Side-chain swaps in an antibody Fv against a TonB-dependent receptor-like barrel

The target is a TonB-dependent receptor-like beta-barrel domain-containing protein from Alphaproteobacteria.

Target sequence: MSLPPSRGTQYEAGLKYQPPGWNAMLTAAVFQITQTNVPKTVAPGDVRQIGEVTNQGIELEAVASLGSGWDVQAGFTWLDSEVTKSTELDLHHRPTMVPEVTAALWTRYTFQAGFAEGLGLGAGVRYVGSTYGNDTNTLKVPSYTLYDAAVSYDLGRASPALTGVELAVNASNLFDETYVSGCEVDRQCYWGQGRTVLGTLKYKW

Starting Fv, numbered sequentially along each chain: VH: EVQLVQSGAEVKKPGSSVKVSCKASGYTSPIRGTHWVRQAPGQGLEWIGYIIHILGITKYAQKFQGRVTLTSDKSTSTAYMELSSLRSEDTAVYYCARPLRPRHGMAVWGQGTTVTVSS VL: DIQMTQSPSSLSASVGDRVTITCRASEHIDDHLSWYQQKPGKVPKLLIYNADSLEEGVPSRFSGSGSGTDFTLTISSLQPEDVATYYCQHLTLLTATFGQGTRLEIK

Structure prediction before any mutation:
Amino acid sequence: MSLPPSRGTQYEAGLKYQPPGWNAMLTAAVFQITQTNVPKTVAPGDVRQIGEVTNQGIELEAVASLGSGWDVQAGFTWLDSEVTKSTELDLHHRPTMVPEVTAALWTRYTFQAGFAEGLGLGAGVRYVGSTYGNDTNTLKVPSYTLYDAAVSYDLGRASPALTGVELAVNASNLFDETYVSGCEVDRQCYWGQGRTVLGTLKYKW
Amino acid sequence: EVQLVQSGAEVKKPGSSVKVSCKASGYTSPIRGTHWVRQAPGQGLEWIGYIIHILGITKYAQKFQGRVTLTSDKSTSTAYMELSSLRSEDTAVYYCARPLRPRHGMAVWGQGTTVTVSS
Amino acid sequence: DIQMTQSPSSLSASVGDRVTITCRASEHIDDHLSWYQQKPGKVPKLLIYNADSLEEGVPSRFSGSGSGTDFTLTISSLQPEDVATYYCQHLTLLTATFGQGTRLEIK
Repeated sequence: MSLPPSRGTQYEAGLKYQPPGWNAMLTAAVFQITQTNVPKTVAPGDVRQIGEVTNQGIELEAVASLGSGWDVQAGFTWLDSEVTKSTELDLHHRPTMVPEVTAALWTRYTFQAGFAEGLGLGAGVRYVGSTYGNDTNTLKVPSYTLYDAAVSYDLGRASPALTGVELAVNASNLFDETYVSGCEVDRQCYWGQGRTVLGTLKYKW
Repeated sequence: EVQLVQSGAEVKKPGSSVKVSCKASGYTSPIRGTHWVRQAPGQGLEWIGYIIHILGITKYAQKFQGRVTLTSDKSTSTAYMELSSLRSEDTAVYYCARPLRPRHGMAVWGQGTTVTVSS
Repeated sequence: DIQMTQSPSSLSASVGDRVTITCRASEHIDDHLSWYQQKPGKVPKLLIYNADSLEEGVPSRFSGSGSGTDFTLTISSLQPEDVATYYCQHLTLLTATFGQGTRLEIK
């Protein structure tokens, strides 16, 4: 015997704008996503798929190449999440570990000429709003802000044998901030990752 | 507790416009907007349109497309409905209404604004 | 372009009777249906949302059922204060459509 998967239904309405003469896309949307068949306990040892979680929100996104080597990517989400059907104490409360607001901004500059041509420098900031850590929404987990950085280089400029190869090094949580990423139930809280560095090689032919 | 308070009754001539206000008190989520509904004397409820205040996103019933404009003023928590080119059949009570929760019905209603269109 | 059709358009029943009002959608609307009560001279009042969810403060004698295209509002034991017109409504994120209404009276 197995439980059927949760199901989702989504509604969305939005706007897209491409500024004249720019390689950019700006979007804004409102949405509603309903997840049904969420498992809920109706009695000890009796779990039924009668639960529902509904998410309503606003999503803003911008992606642009501004010329002269600049690229920008930004996102913002505001989310009103609620348990809309349940036999448990979480009814009409926000699910745990779900932030109200998230936002991110990434910029990258790629040198267009000179000795450093093909060198890319990136920086970004990520904001994650507060969450609740328990079903009754009486434990609040603070928001946090993280900074990221990246460096990339077109290795084909160093050697013709490496044409199409790009080396990138990415640092996440650049300043090694200490934060709680979320709490699931009373006293089940998780530390966020400290600074992480990842090297990547890409080949394009 | 959320309450919706509407502007007072209006008497208008055919061909003119009317603008009805709906002020919300209490906390309201920025994603949830304001519905507008009317009821002519002795008739049923008729949906006019909806506005989501934070982005100004609107949707109008096809019957009213081109004659109705919904706007909002976030600083005063007030929604507005303007109906132009009034006719005698536009005589009705106009309501604003709002949901309070995700996937909610129209849980909170204004008191209604009577608009009378006569020559 | 969804149409909501209620049945019957009016009915009379005695106190204590089980009353059933139906609503049919012109296309499949899952459970996106609400029921409203409007007493004479009063603003409409939400009774049921999401087809079967009882609004806070509404007496338990009211219940809703159905999904897809066919929906039912039931009053298990009619009371004198239930004299009203009842409306069904399809409601999505941005749009709404009301049924034409059902007038309920006491014999």

Every structure and every verdict on binding here comes from a computed prediction, and none from a measurement.

1. The starting Fv is the first template, and the first swap is heavy-chain I31G. This CDR-H1 isoleucine lies against V30, Q56, G57, I58 and W78 on the target's strands. The variant's predicted grip on the target is far looser than before, so the template stays. No reliable pose emerges, which leaves no new contacts to inspect. Glycine has no side chain, and the likely cost is that a largely nonpolar patch loses the group that covers it. The loop may also become floppier.

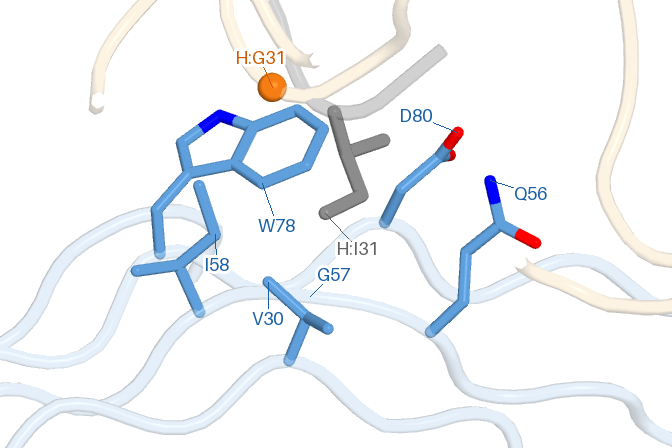
Heavy-chain I31G, with the old side chain in gray, the new residue in orange and target V30, Q56, G57, I58, W78 and D80 in blue. Each close-up shows one of several predicted models, with close polar atoms joined by dashes; some don't hold up in repeat predictions, and the text doesn't count them.

2. Heavy-chain I31F puts an aromatic ring at the same site, where isoleucine touches target V30, Q56, G57, I58 and W78. Predicted binding with I31F worsens sharply, and the isoleucine is kept. Again the Fv cannot be placed with confidence. Phenylalanine is amply hydrophobic, so taken with the glycine result this suggests that size and shape matter here: a broad, rigid ring may not fit where a compact aliphatic group does.

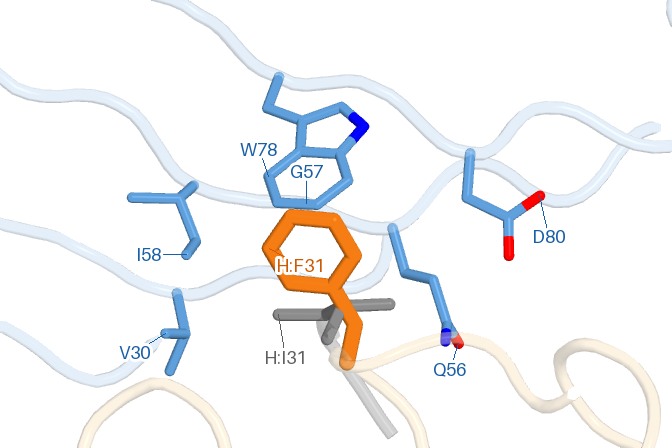
Heavy-chain I31F beside target V30, Q56, G57, I58, W78 and D80.

3. Heavy-chain R101T changes a CDR-H3 arginine that forms a salt bridge with target E82 and rests against both E82 and the target loop residue H92. By prediction, R101T strongly disfavors complex formation, and it is dropped. The pose is too uncertain to read. Threonine is short and neutral, so it probably loses both the reach and the charge needed to pair with the glutamate.

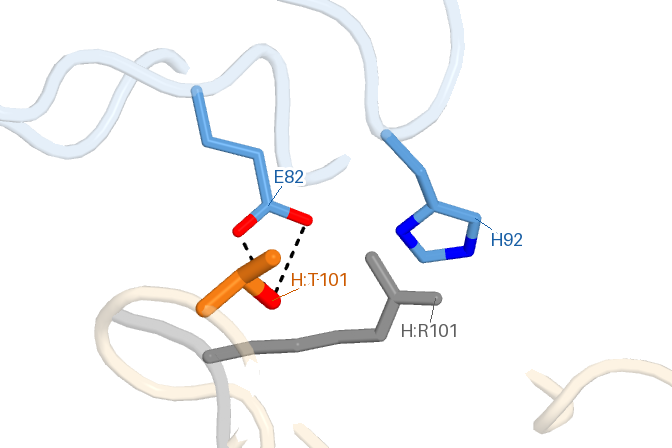
Heavy-chain R101T with target E82 and H92.

4. Next door, heavy-chain P102Q replaces a proline that sits on target T54, Q56 and E82. This variant gives a loss in predicted affinity, and the template is unchanged. There is no trustworthy pose to show what the glutamine does. Proline offers a compact packing surface and restrains the backbone, and a flexible polar residue plausibly gives up both in the middle of CDR-H3.

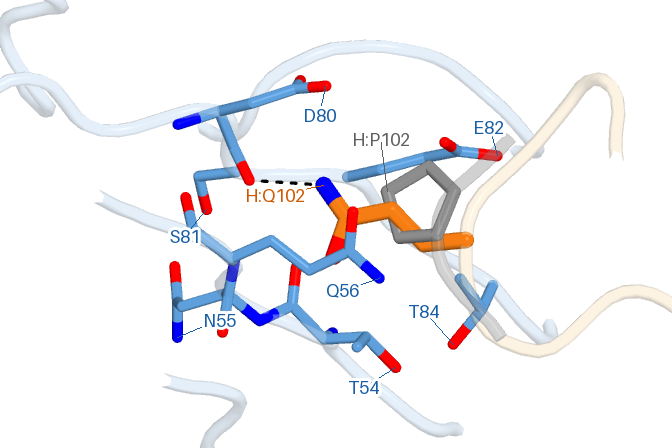
Heavy-chain P102Q among target residues including T54, Q56, D80 and E82.

5. Heavy-chain R103K exchanges one positive side chain for another in CDR-H3. The arginine contacts target T34, E52 and T54 and makes a salt bridge to E52, while lying close to the like charge of target K85. Computed binding strength for the R103K variant seems much higher than for the template, and it becomes the new template. Lysine keeps the salt bridge and lies along target Q32, E52 and T54, without the close approach to K85. Nearby, heavy-chain P102 picks up target D80, and heavy-chain R101 lets go of target H92. A reasonable reading is that the smaller charged tip satisfies E52 with less repulsion from K85.

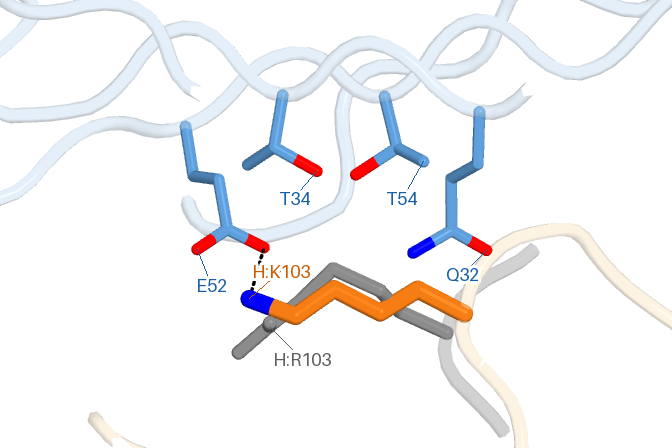
Heavy-chain R103K with target Q32, T34, E52 and T54.

6. Two swaps come together, heavy-chain R32L and light-chain L94F. The CDR-H1 arginine hydrogen-bonds to target Q56 and pairs with the charge of target D80, while the CDR-L3 leucine touches target A13. The double variant's modelled grip is looser than before, and neither swap is carried forward. Heavy-chain L32 only grazes Q56, whereas light-chain F94 spreads over target Y11, E12, A13 and V30. Its neighbor, light-chain L93, loses target Y11 and V30, although heavy-chain L55 gains V30 and heavy-chain R101 regains target H92. The ring may largely be taking over its neighbor's surface while the arginine's polar bonds go unreplaced, but the two effects cannot be separated.

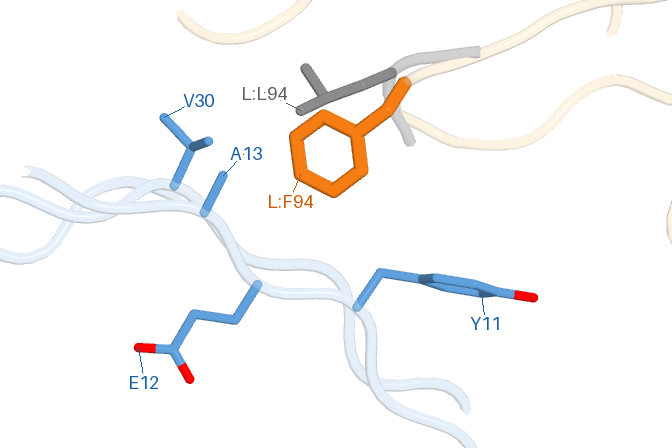
Light-chain L94F with target Y11, E12, A13 and V30.

7. Heavy-chain I31L is paired with light-chain H32Y. The isoleucine covers target V30, Q56, G57, I58 and W78, and the CDR-L1 histidine leans on target Y11 and hydrogen-bonds to it. Predicted binding with this pair improves, and both swaps enter the template. The leucine retains G57, I58 and W78. The tyrosine stays against Y11 but now makes its hydrogen bonds to target T9 and T34. Elsewhere, heavy-chain L55 reaches target V30, and target A13 passes from light-chain L94 to heavy-chain I57. Tyrosine's longer reach is an attractive explanation, though the leucine may contribute too, and neither can claim the gain alone.

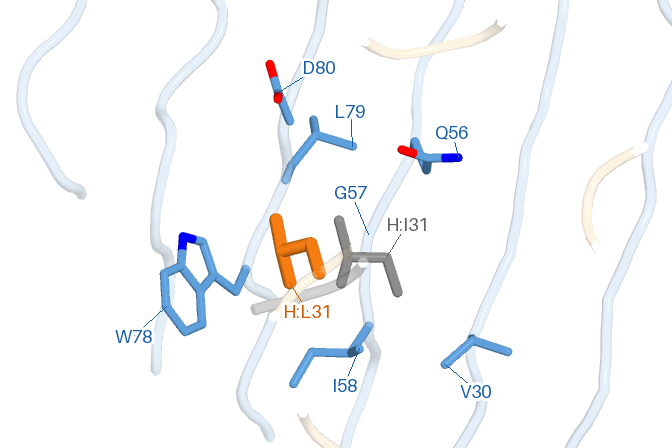
Heavy-chain I31L among target residues including V30, G57, I58 and W78.

8. Heavy-chain K103A trims back the lysine, which in this template touches target E52 and T54 and forms the salt bridge to E52. K103A is expected to disfavor complex formation heavily, so the lysine stays. The Fv shifts, leaving the alanine just brushing target Q10. The effect extends to CDR-H1, where heavy-chain L31 loses target W78 and heavy-chain R32 loses its hydrogen bond and packing with target Q56. The salt bridge therefore seems to help hold the whole heavy chain in register.

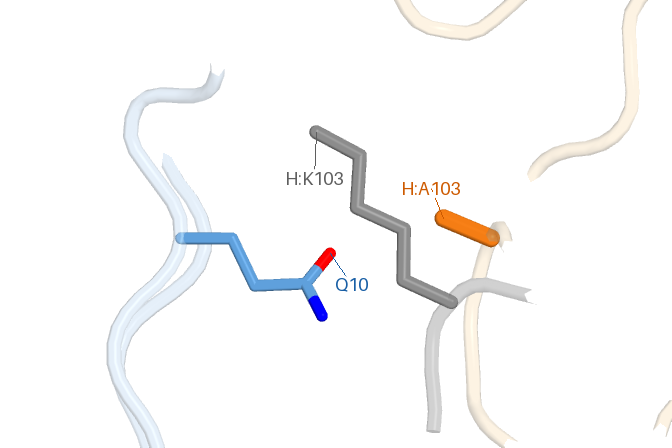
Heavy-chain K103A with target Q10, the template superposed on the variant's pose.

9. Light-chain Y32F removes only the hydroxyl from the tyrosine that lies against target Y11 and hydrogen-bonds to target T9 and T34. The result is a predicted affinity loss, and tyrosine is retained. The Fv adopts a different pose, with the phenylalanine against target G8. The ring alone appears insufficient, presumably because the hydroxyl's bonds to the threonines fix where it sits. That supports a role for tyrosine in variant 7, without telling us what the leucine adds there.

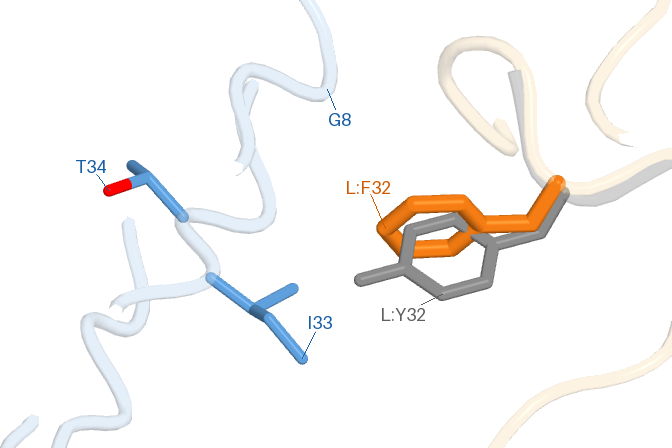
Light-chain Y32F with target G8, I33 and T34, the template superposed on the variant's pose.

10. Heavy-chain P30N comes with light-chain L93V. The CDR-H1 proline rests on target W78, and the CDR-L3 leucine spans target Y11, V30, F31 and Q32. Modelled binding strength for this variant seems far lower than for the template, which stands. No dependable pose is found. Asparagine is probably a poorer partner for a tryptophan ring, and valine may be too short to cover the leucine's patch, but either swap or both could be responsible.

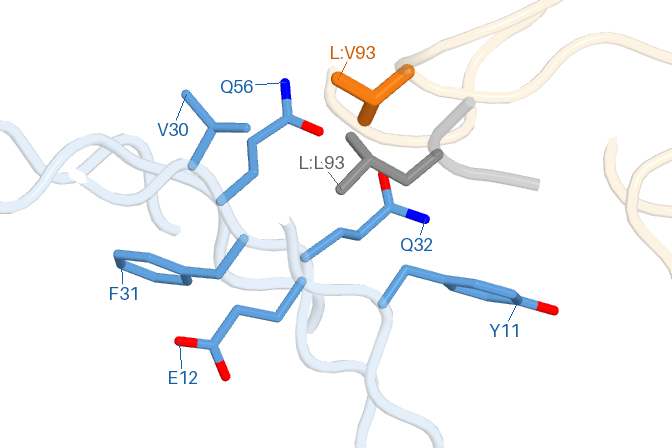
Light-chain L93V with target Y11, E12, V30, F31, Q32 and Q56.

11. Heavy-chain I52F enlarges a CDR-H2 residue that touches target V30. The I52F variant's predicted grip is tighter than before, and it takes over as the template. Phenylalanine keeps V30 and extends to target I58. Heavy-chain L31 also gains target L79, while heavy-chain L55 and I57 both come off V30. The ring probably helps by bridging the valine and isoleucine with one continuous hydrophobic surface. Compare variant 2, where the same exchange fares badly at heavy-chain 31: the room available seems to differ even around one patch.

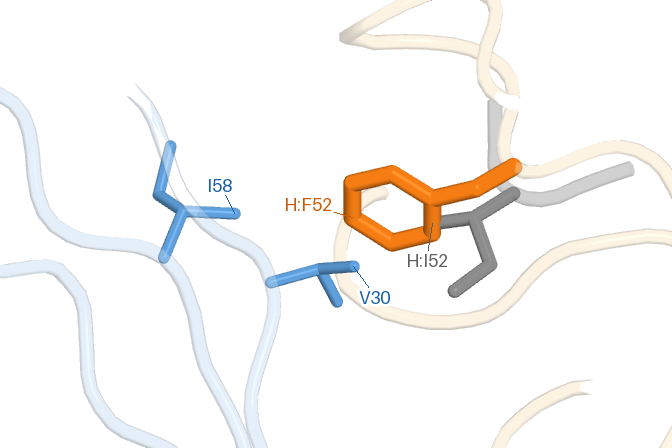
Heavy-chain I52F with target V30 and I58.

12. Heavy-chain P102H replaces the CDR-H3 proline, now nestled against target T54, Q56, D80 and E82. Computed binding with P102H worsens greatly, and the proline remains. The Fv docks in another way, with the histidine against target A29 and E59 and hydrogen-bonded to E59. Those contacts belong to a poorer arrangement, so the new hydrogen bond is no sign of progress. As with glutamine, the likely trouble is a larger polar side chain combined with the loss of proline's backbone restraint.

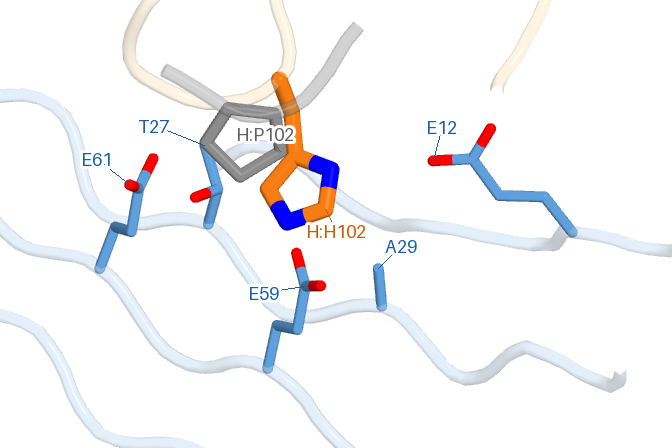
Heavy-chain P102H with target E12, T27, A29, E59 and E61, the template superposed on the variant's pose.

13. Heavy-chain K103A is now tried on the template carrying heavy-chain F52. Here the lysine lies along target T34, E52 and T54, still paired with the charge of E52. In the prediction, K103A strongly disfavors complex formation and is set aside. The pose slides, and the alanine makes only glancing contact with target E12. Heavy-chain L31 loses target D80, and heavy-chain R32 again parts from target Q56. The added packing in CDR-H2 apparently cannot make up for the missing lysine.

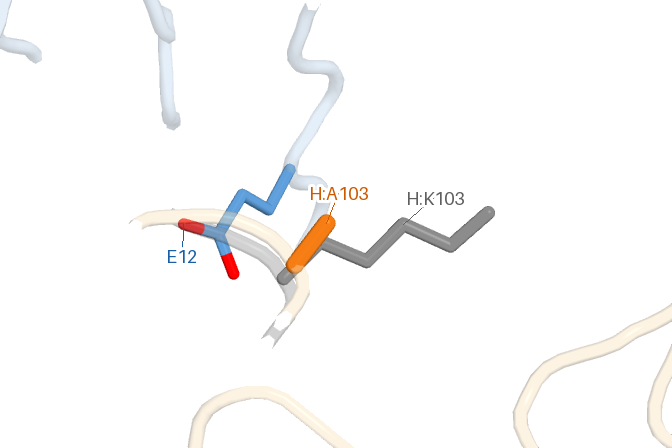
Heavy-chain K103A with target E12, the template superposed on the variant's pose.

14. Heavy-chain K103N puts a neutral polar group in place of that same lysine, with its contacts to target T34, E52 and T54 and its salt bridge. This variant shows a large loss of predicted affinity, and the template is unchanged. Asparagine does hydrogen-bond to E52 and touch T54, but the Fv moves, and light-chain Y32 loses its hydrogen bond to target T9. Together with the alanine and arginine results, this suggests that the site needs a positive charge on a long, slender side chain.

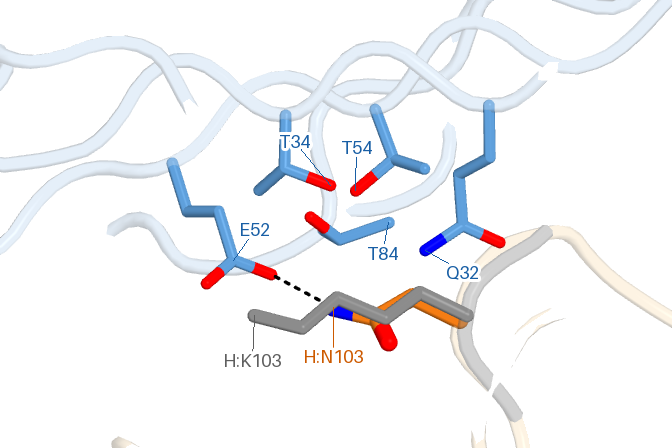
Heavy-chain K103N with target Q32, T34, E52, T54 and T84.

15. Heavy-chain L31A and R32K alter adjacent CDR-H1 residues. The leucine covers target G57, I58, W78, L79 and D80, and the arginine lies against target Q56, hydrogen-bonds to it and forms a salt bridge with D80. The variant's computed grip is much looser than before, so both swaps are discarded. Neither new residue keeps a stable contact with the target. Heavy-chain P30 also loses target W78 and light-chain L93 loses target Y11, although heavy-chain I57 regains target V30. Alanine is probably too small, and lysine may not reproduce arginine's hydrogen-bonding geometry, but their shares of the loss are unknown.

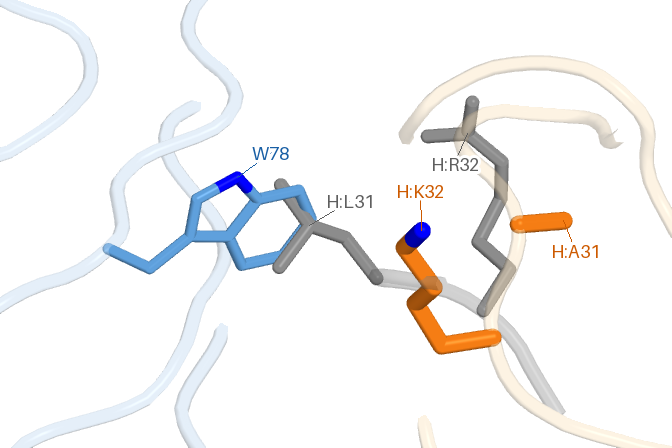
Heavy-chain L31A and R32K with target W78, the template superposed on the variant's pose.

16. Light-chain Y49F takes the hydroxyl off a framework tyrosine that lightly touches target H92. Predicted binding strength for the Y49F variant seems about level with the template, which keeps its tyrosine. Phenylalanine makes the same marginal contact. Unlike the hydroxyl at light-chain 32, this one has no evident partner on the target, which is probably why removing it matters so little.

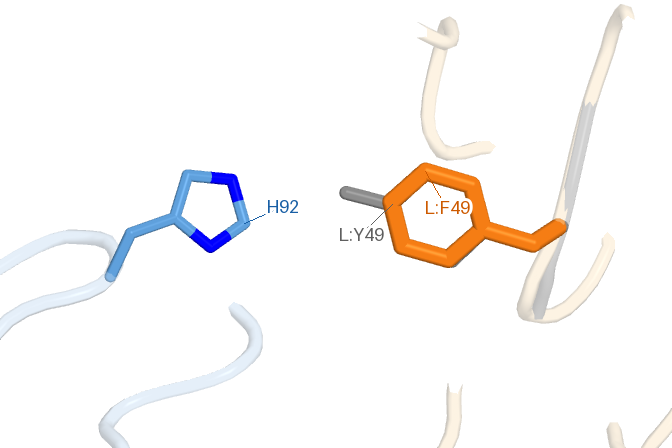
Light-chain Y49F with target H92.

17. Heavy-chain K103R is combined with light-chain T95P. The lysine contacts target T34, E52 and T54 and makes the E52 salt bridge, while the CDR-L3 threonine has no persistent contact with the target. Predicted binding with this pair worsens severely, and neither swap is kept. The variant has no reliable pose. Variant 5 already argues against arginine at this site, but the proline could also distort CDR-L3, so the loss cannot be assigned to arginine alone.

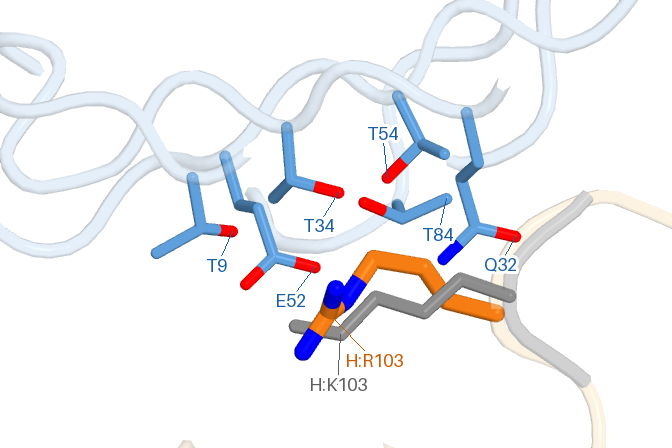
Heavy-chain K103R with target T9, Q32, T34, E52, T54 and T84, the variant superposed on the template's pose.

The best design of the series is variant 11, which carries heavy-chain I31L, I52F and R103K and light-chain H32Y. Its interface is modelled with confidence, and its predicted binding is far better than that of the starting Fv.

Final sequence: VH: EVQLVQSGAEVKKPGSSVKVSCKASGYTSPLRGTHWVRQAPGQGLEWIGYIFHILGITKYAQKFQGRVTLTSDKSTSTAYMELSSLRSEDTAVYYCARPLRPKHGMAVWGQGTTVTVSS VL: DIQMTQSPSSLSASVGDRVTITCRASEHIDDYLSWYQQKPGKVPKLLIYNADSLEEGVPSRFSGSGSGTDFTLTISSLQPEDVATYYCQHLTLLTATFGQGTRLEIK

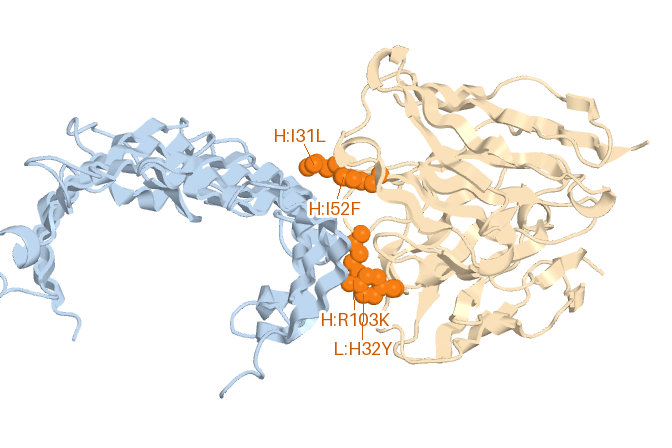
The whole final complex, with the target in pale blue, the Fv in pale orange and the side chains that differ from the start as orange spheres.

The predictions favor a binder that covers the nonpolar patch on this target's strands and pairs with the charges alongside it. Around target V30, I58 and W78, that means a medium-sized aliphatic residue, leucine or isoleucine, at heavy-chain 31 and phenylalanine at heavy-chain 52. Heavy-chain P30 on target W78 and light-chain L93 on target Y11, V30, F31 and Q32 extend this packing, though they are only ever changed together.

The target's acidic residues are best met by long, positive heavy-chain side chains: lysine at 103 for E52, arginine at 101 for E82 and, on the evidence of paired swaps only, arginine at 32 for D80 and nearby Q56. Proline is preferred at heavy-chain 102. On the light chain, the predictions favor tyrosine at 32, with its ring on target Y11 and its hydroxyl bonded to target T9 and T34. Light-chain D31 and D52 pair with target K85 in the model but are untested, and light-chain 49 accepts tyrosine or phenylalanine.

The swaps to avoid, by these predictions, are glycine or phenylalanine at heavy-chain 31, short neutral residues at heavy-chain 101 and 103, larger polar residues at heavy-chain 102, and loss of the hydroxyl at light-chain 32. Even arginine is a poor substitute for lysine at heavy-chain 103, probably because its charge comes too close to target K85.